# Editing a minibinder against a DUF971 family protein

The target is a DUF971 family protein from Candidatus Kryptonia.

Target sequence: MLCPTKIERVNDKLKFTWNDGYESVLSLKFLRDNCPCAVCSAERDESSLIKLPVSGQYEIKEINLVGNYGIQITWGDGHNTGIYDFEYLRNLKEE

Starting binder: PSYYEFFALGMETVKAADEKGDPELEKKAIDFLLKVNRNPHAEEDPEINREFEELMKEYDALIS

The two are predicted to dock like this:
């Protein structure tokens, strides 16, 4: 089963070391902009929605493991409904 | 209950079940979270509302 062995905060990014030896790095902004929760997904689909910046929205307050399934990130603005499963994280590609 | 209350109970139950070594309840809480996470209309779903009530009782029993 594919899962991270280490997750590290490096400046404005998270570095994932995977159990197959692969490493991936994703910016906090990219992770927040790609939050998979139903609320964030609905907001991305709404073309008439104007999103205003919120203080702390790209800062991590807390990361929790969700069993062996993924991670839940609590952001500095209080947003915490995103469960980033490991398959999703592995397949996310930041330019 | 709101979408956020569903999520909060799910996460607290995962944490508590892991700490107390209850893998069946942990799996049930994760399954509930995944249903909520996929459904922007979870608040209106009678199955999800029923599962929330059931999970809340199991959580209360676990921590009592």
């Amino acid at each position: 089963m594919l899962c991270p062995t280490k997750i590290e905060r490096v400046n404005d990014k998270l570095k994932f070391t995977w159990n197959d030896g692969y490493e991936s790095v994703l910016s906090l902004k990219f992770l927040r902009d790609n939050c998979p929760c139903a609320v964030c997904s609905a907001e991305r689909d709404e073309s008439s929605l104007i999103k205003l910046p919120v203080s702390g929205q790209y800062e991590i307050k807390e990361i929790n493991l969700v069993g062996n399934y993924g991670i839940q990130i609590t952001w500095g603005d209080g947003h915490n409904t995103g469960i980033y499963d490991f398959e999703y994280l592995r397949n996310l590609k930041e330019e | 209950p709101s979408y956020y209350e569903f999520f909060a109970l799910g996460m607290e139950t995962v944490k508590a079940a892991d700490e107390k070594g209850d893998p069946e309840l942990e799996k049930k809480a994760i399954d509930f979270l995944l249903k909520v996470n996929r459904n922007p209309h979870a608040e209106e779903d009678p199955e999800i509302n029923r599962e929330f009530e059931e999970l809340m009782k199991e959580y209360d029993a676990l921590i009592s």

Every structure and binding effect described here is predicted by computation, not measured.

## Step 1: Y4L

Problem: Tyr4, in the binder's first helix, packs against target Thr81. Is predicted binding tighter or looser after Y4L?

Solution: Looser. The model cannot place the variant reliably, which suggests that leucine is a poor substitute for the ring or its hydroxyl. The starting design remains the current lead.

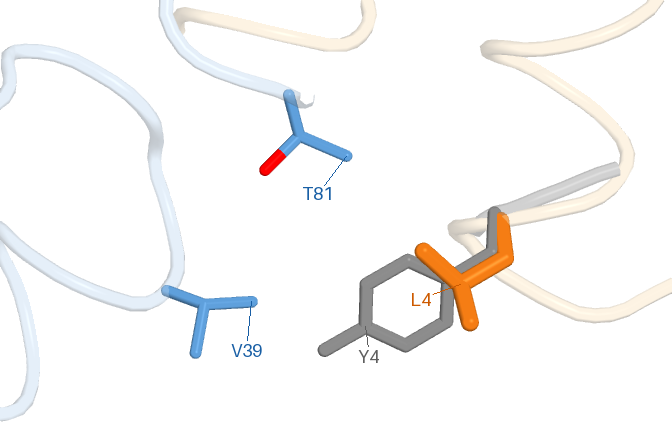
Y4L beside target Val39 and Thr81, with the old side chain gray, the new one orange and target residues blue. In every panel, a dashed line is a polar contact in that particular model; the description keeps to bonds found in a majority of the models.

## Step 2: Y3S and F7T

Problem: In the binder's first helix, Tyr3 touches target Ala38, Val39 and Thr81 and hydrogen-bonds to the Ala38 backbone. Phe7 lies against target Gln72, Asn80, Thr81 and Ile83. How do Y3S and F7T together look for predicted binding?

Solution: Promising: it improves, and both edits are kept. Ser3 only grazes target Asn80 and Thr81, while Thr7 packs against them. Binder Tyr4 gains packing and a backbone hydrogen bond with Asn80, and binder Met11 reaches target Asn64. Smaller side chains may let the helix settle closer, though neither edit can be credited alone.

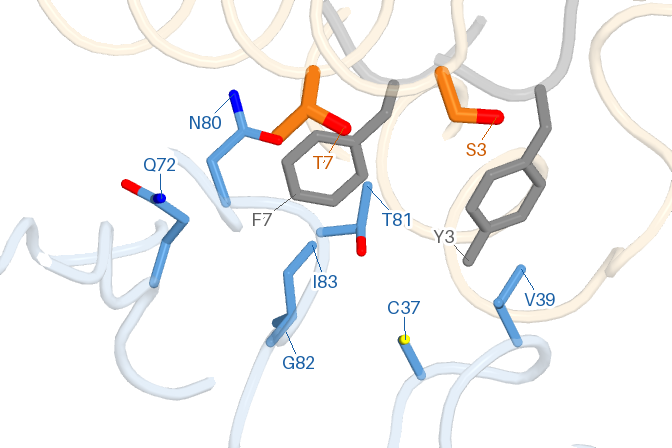
Y3S and F7T near target Val39, Gln72, Asn80, Thr81 and Ile83.

## Step 3: D18E and L34M

Problem: Binder Asp18, in the first helix, has no lasting target contact. Leu34, in the second, rests on target Tyr69 and Ile83. Would the pair D18E and L34M be considered affinity-maturing in the model?

Solution: No, it sharply erodes predicted affinity and is dropped. Glu18 brushes target Gly67, and Met34 keeps Ile83 but loses Tyr69. Binder Arg38 gains a salt bridge with target Asp85, yet the first helix loses contacts with target Asn80 and Asn64. Either edit could be shifting the binder.

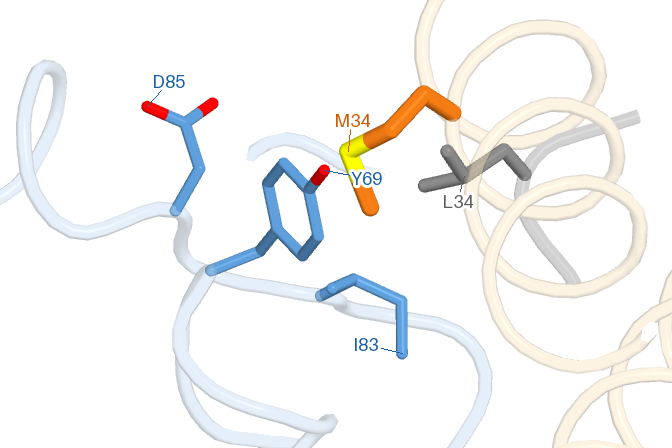
L34M beside target Tyr69, Ile83 and Asp85.

## Step 4: R38F

Problem: Arg38, in the binder's second helix, hydrogen-bonds to target Tyr69. What is the expected binding outcome of R38F?

Solution: Probably much diminished binding, so Arg38 stays. No dependable complex emerges. Phenylalanine has neither a hydrogen-bond donor nor a charge, and this site seems to need a polar partner.

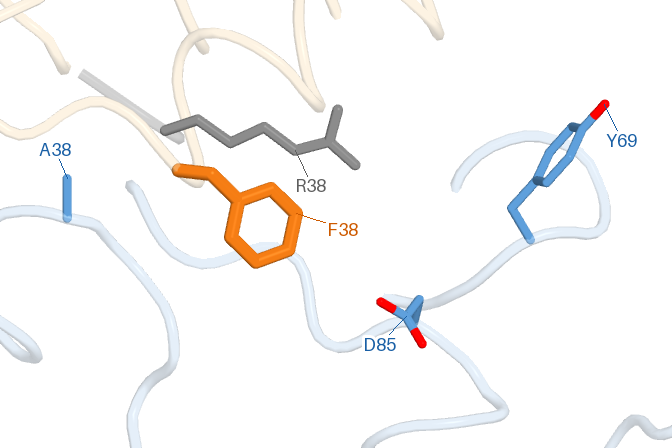
R38F near target Ala38, Tyr69 and Asp85.

## Step 5: I30L and L33Q

Problem: In the binder's second helix, Ile30 contacts target Val66 and Leu33 contacts target Ile83. In the computational model, do I30L and L33Q tighten or loosen the complex?

Solution: They loosen it greatly and are discarded. The binder's placement becomes uncertain. Reshaping one hydrophobic contact while making the other polar may spoil the fit, but their effects cannot be separated.

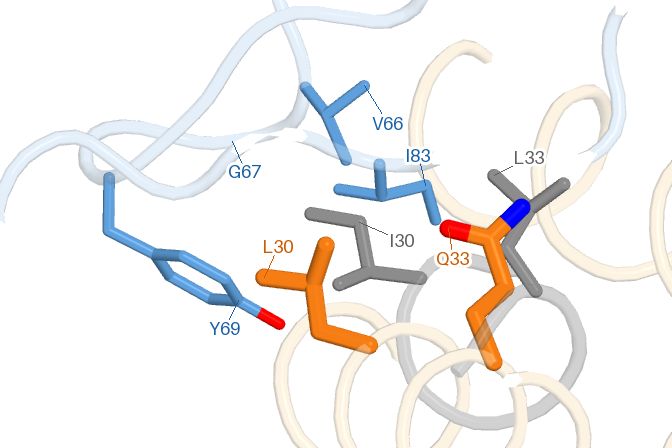
I30L and L33Q near target Val66, Tyr69 and Ile83.

## Step 6: K15R

Problem: Lys15, in the binder's first helix, forms a salt bridge with target Glu62 and leans on target Asn64. Is predicted binding tighter or looser after K15R?

Solution: Looser, so Lys15 stays. Arginine keeps the positive charge but holds no stable contact with the target. Its longer, broader end probably fits poorly where lysine's compact amine meets Glu62.

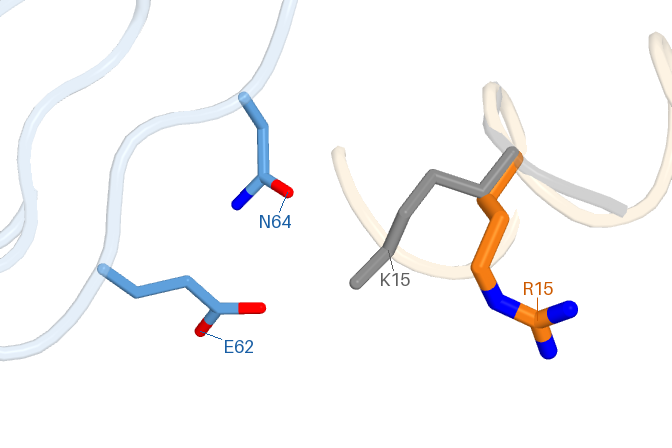
K15R beside target Glu62 and Asn64.

## Step 7: L33E

Problem: Leu33, in the binder's second helix, packs against target Ile83. How does L33E look for predicted binding?

Solution: Very poor; it deteriorates steeply, and the edit is rejected. The model finds no convincing arrangement. A carboxylate is costly to bury against a hydrophobic side chain, and dislike of polarity here would also fit step 5.

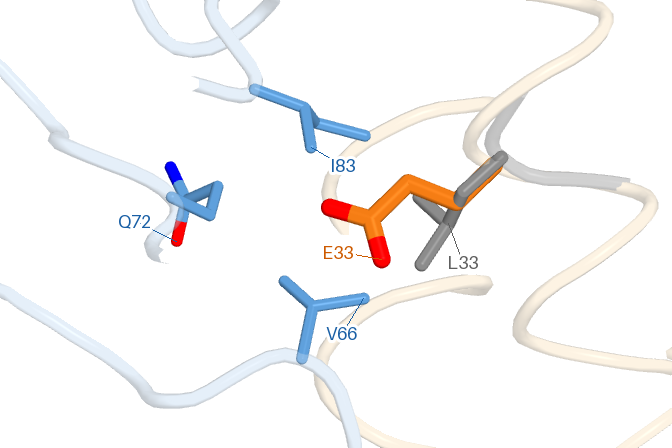
L33E, overlaid on the earlier design's pose, near target Val66, Gln72 and Ile83.

## Step 8: M11I

Problem: Met11, in the binder's first helix, touches Asn64, Val66 and Gln72 on the target's strands. Would M11I be considered affinity-maturing in the model?

Solution: Yes, it matures predicted affinity and joins the current lead. Ile11 keeps Asn64 and Gln72 but gives up Val66, and binder Glu12 comes near the like-charged target Glu62. These contacts do not explain the gain; perhaps the stiffer isoleucine loses less freedom on binding.

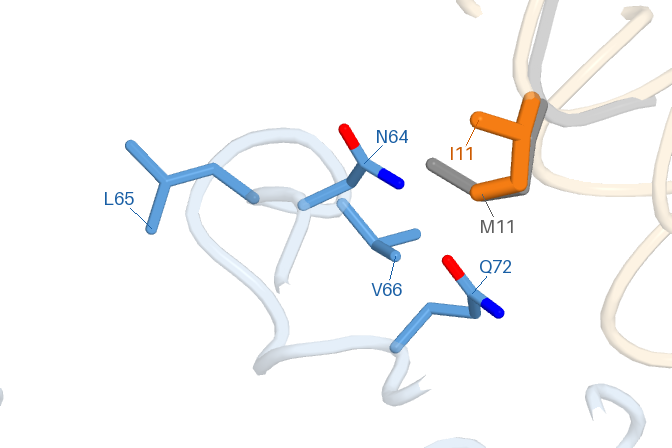
M11I against target Asn64, Leu65, Val66 and Gln72.

## Step 9: D18E

Problem: Asp18, in the binder's first helix, still has no persistent target contact. What is the expected binding outcome of D18E alone?

Solution: Probably much diminished binding, so Asp18 stays. The variant cannot be placed with confidence. No contact of the old residue accounts for this, though the longer acid may crowd the target near Gly67. This edit could therefore explain the loss in step 3 without L34M.

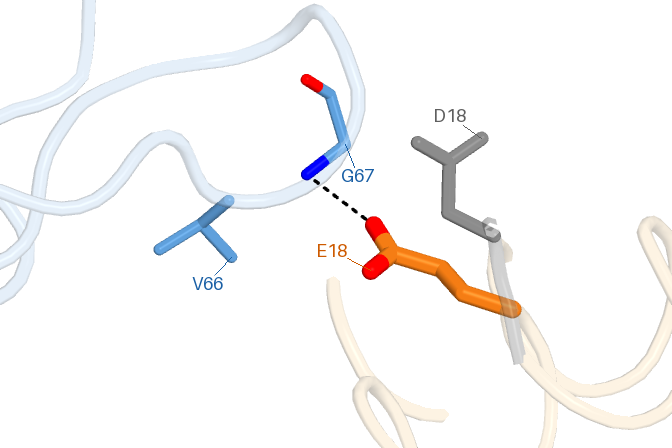
D18E near target Val66 and Gly67.

## Step 10: Y4Q

Problem: Tyr4, in the binder's first helix, now lies along the target loop from Gly78 to Thr81, with a hydrogen bond to His79 and a backbone one to Asn80. In the computational model, does Y4Q tighten or loosen the complex?

Solution: Neither; the modelled binding is about unchanged, and Tyr4 stays. Gln4 packs less widely, but retains the Asn80 contacts and hydrogen-bonds to the Gly78 backbone. Given leucine's result in step 1, a polar tip seems to matter more than an aromatic ring.

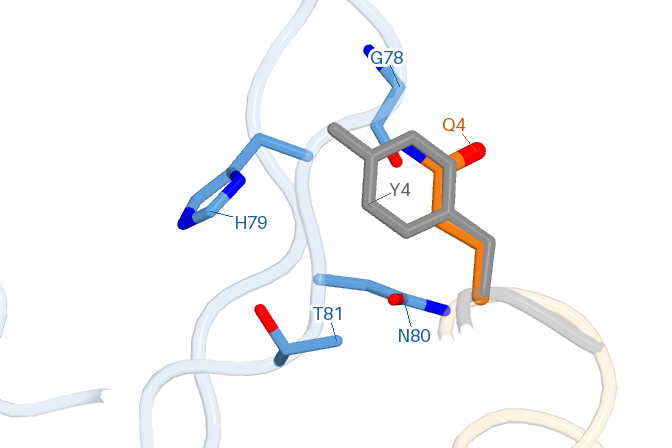
Y4Q along target Gly78, His79, Asn80 and Thr81.

## Step 11: K15F

Problem: Lys15, in the binder's first helix, pairs with the charge of target Glu62. Is predicted binding tighter or looser after K15F?

Solution: Much looser, and the current lead stands. No reliable complex is found. Phenylalanine cannot form the salt bridge and, like arginine, may be too broad for the site.

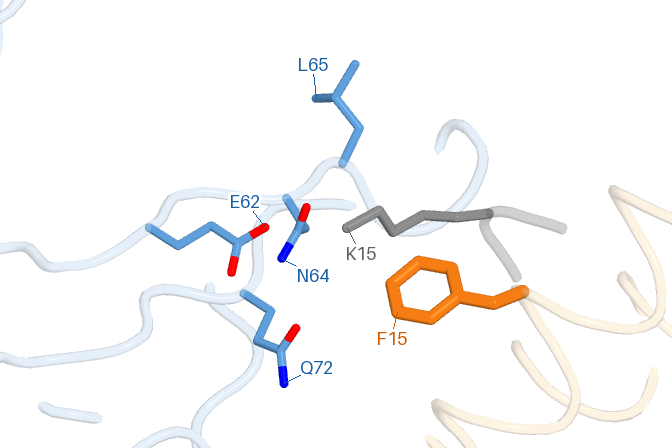
K15F near target Glu62, Asn64 and Gln72.

## Step 12: N37S

Problem: Asn37, in the binder's second helix, packs against target Cys37 and Ile83. It shares a backbone-to-backbone hydrogen bond with target Ala38 and also bonds to the backbone of target Thr81. How does N37S look for predicted binding?

Solution: Very promising: it improves greatly, and the edit is carried forward. Ser37 sheds the packing but preserves the hydrogen bonds, while binder Lys15 regains contact with target Asn64. Serine likely supplies the same bonding with less crowding.

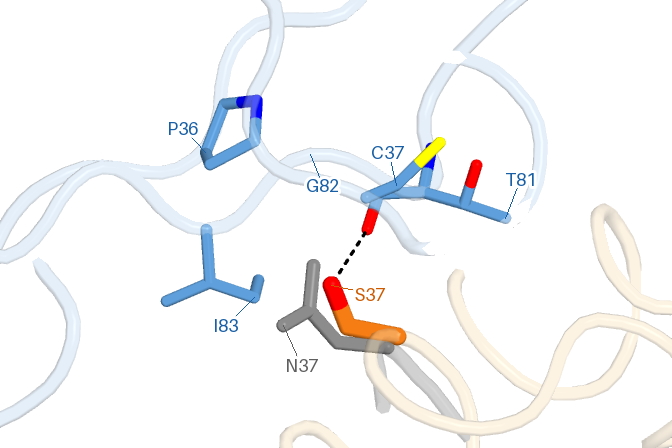
N37S among target Pro36, Cys37, Thr81, Gly82 and Ile83.

## Step 13: T7Q

Problem: Thr7, in the binder's first helix, sits against target Asn80 and Thr81. Would T7Q be considered affinity-maturing in the model?

Solution: No, it severely erodes predicted affinity, so Thr7 stays. Gln7 touches the same residues, but binder Tyr4 loses target Gly78, binder Lys15 stops packing on target Asn64, and binder Glu12 moves away from target Glu62. The longer side chain may lever the helix out of place.

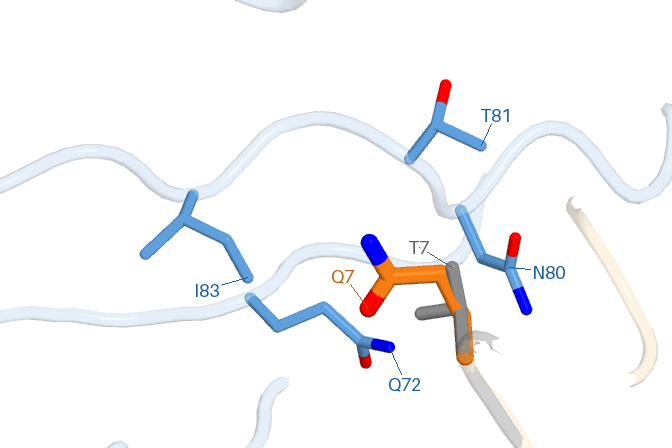
T7Q near target Gln72, Asn80, Thr81 and Ile83.

## Step 14: T7S

Problem: Binder Thr7 still rests on the target loop at Asn80 and Thr81. What is the expected binding outcome of T7S?

Solution: Probably diminished binding, and the edit is dropped. Ser7 keeps those neighbours, but binder Lys15 again stops packing against target Asn64. Threonine's methyl group may fill a space that serine leaves empty and glutamine overfills.

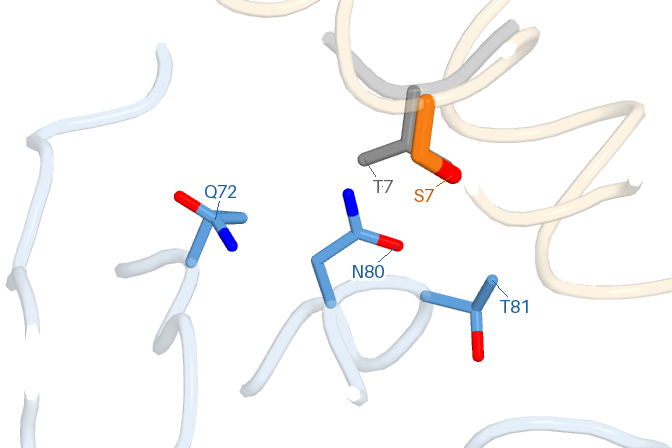
T7S beside target Gln72, Asn80 and Thr81.

## Step 15: K15P and R38M

Problem: In the binder's first helix, Lys15 salt-bridges to target Glu62 and both touches and hydrogen-bonds to target Asn64. In the second, Arg38 hydrogen-bonds to target Tyr69. In the computational model, do K15P and R38M tighten or loosen the complex?

Solution: They loosen it greatly, and neither is kept. The binding geometry becomes uncertain. Both edits remove a charged hydrogen-bond donor, and proline may also kink the helix, so the blame cannot be divided.

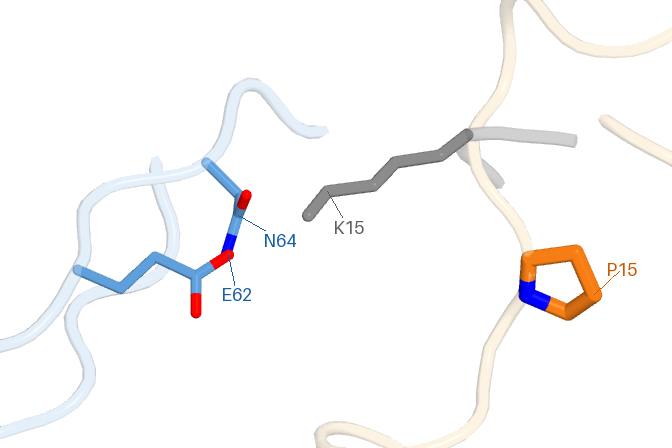
K15P, overlaid on the earlier design's pose, beside target Glu62 and Asn64.

## Step 16: Y4L and S37I

Problem: Tyr4, in the binder's first helix, packs and hydrogen-bonds along the target loop from Gly78 to Thr81. Ser37, in the second, bonds to the backbones of target Ala38 and Thr81. Is predicted binding tighter or looser after Y4L and S37I?

Solution: Far looser, so both are discarded. The model yields no trustworthy placement. Each edit replaces a hydroxyl-bearing side chain with a hydrocarbon. Y4L already cost predicted binding in step 1, and isoleucine may crowd position 37, though it is not tested alone.

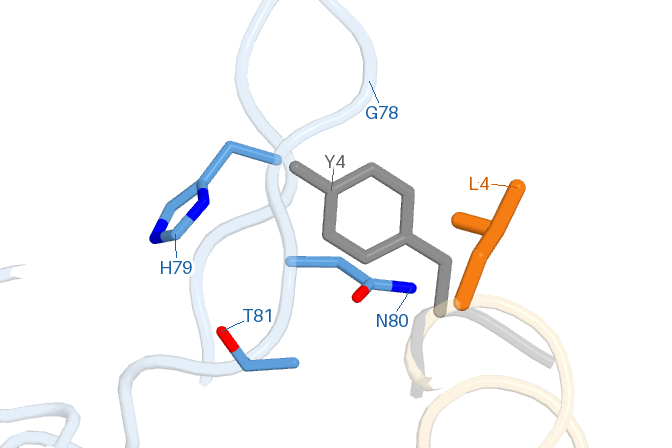
Y4L, overlaid on the earlier design's pose, along target Gly78, His79, Asn80 and Thr81.

## Step 17: P40R

Problem: Pro40, in a binder loop, touches target Ala38. How does P40R look for predicted binding?

Solution: Unremarkable, with little change, so Pro40 stays. Arg40 extends along target Ala38, Val39 and Ala42. It finds no charged partner, and the cost of ordering a flexible side chain may offset the added packing.

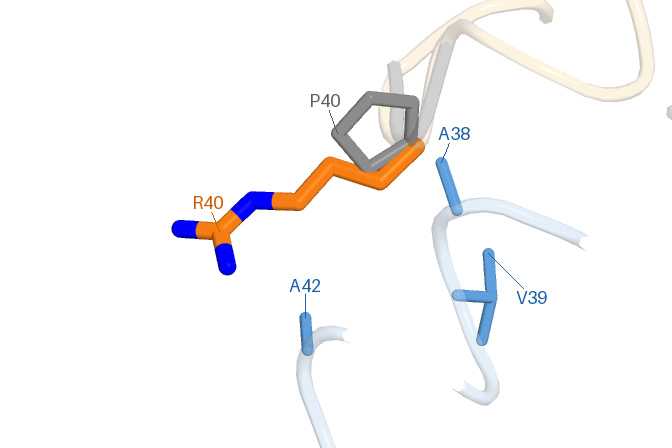
P40R along target Ala38, Val39 and Ala42.

## Step 18: E26M

Problem: Glu26, in the binder's second helix, just grazes target Gly67. Would E26M be considered affinity-maturing in the model?

Solution: No, predicted affinity stays about flat, and Glu26 is retained. Met26 makes no lasting target contact, so this position probably lies at the interface's fringe.

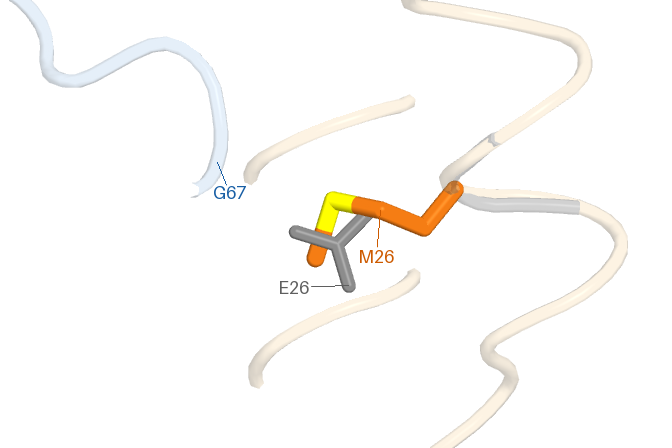
E26M near target Gly67.

## What this target wants from a binder

The best design is the one from step 12, carrying Y3S, F7T, M11I and N37S. It is predicted to bind far better than the start, with a confidently modelled interface.

Final binder: PSSYEFTALGIETVKAADEKGDPELEKKAIDFLLKVSRNPHAEEDPEINREFEELMKEYDALIS

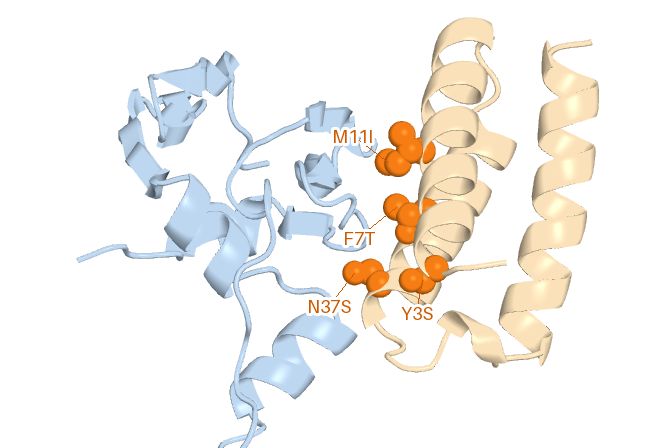
The whole final complex, with the target pale blue, the binder pale orange and side chains that differ from the start as orange spheres.

Near the target loop from Gly78 to Thr81, the predictions favor close-fitting polar side chains on the binder: tyrosine or glutamine at position 4, threonine at 7 and serine at 37. Serine at 3 accompanies a gain but is never tested alone.

Against the target's strands, they favor isoleucine at binder position 11, facing Asn64 and Gln72, and lysine at 15, paired with Glu62. In the binder's second helix, Ile30 and Leu34 cover target Val66, Tyr69 and Ile83, although neither is varied alone. Position 33 appears to need a hydrophobic residue, and Arg38 supplies a hydrogen bond to Tyr69. Positions 26 and 40 tolerate the substitutions tried.

The predictions disfavor a charge at 33, hydrocarbon replacements at 4, 15 or 38, and a longer side chain at 7. Even the conservative edits K15R, T7S and D18E weaken modelled binding, so exact size and shape appear to matter alongside chemistry.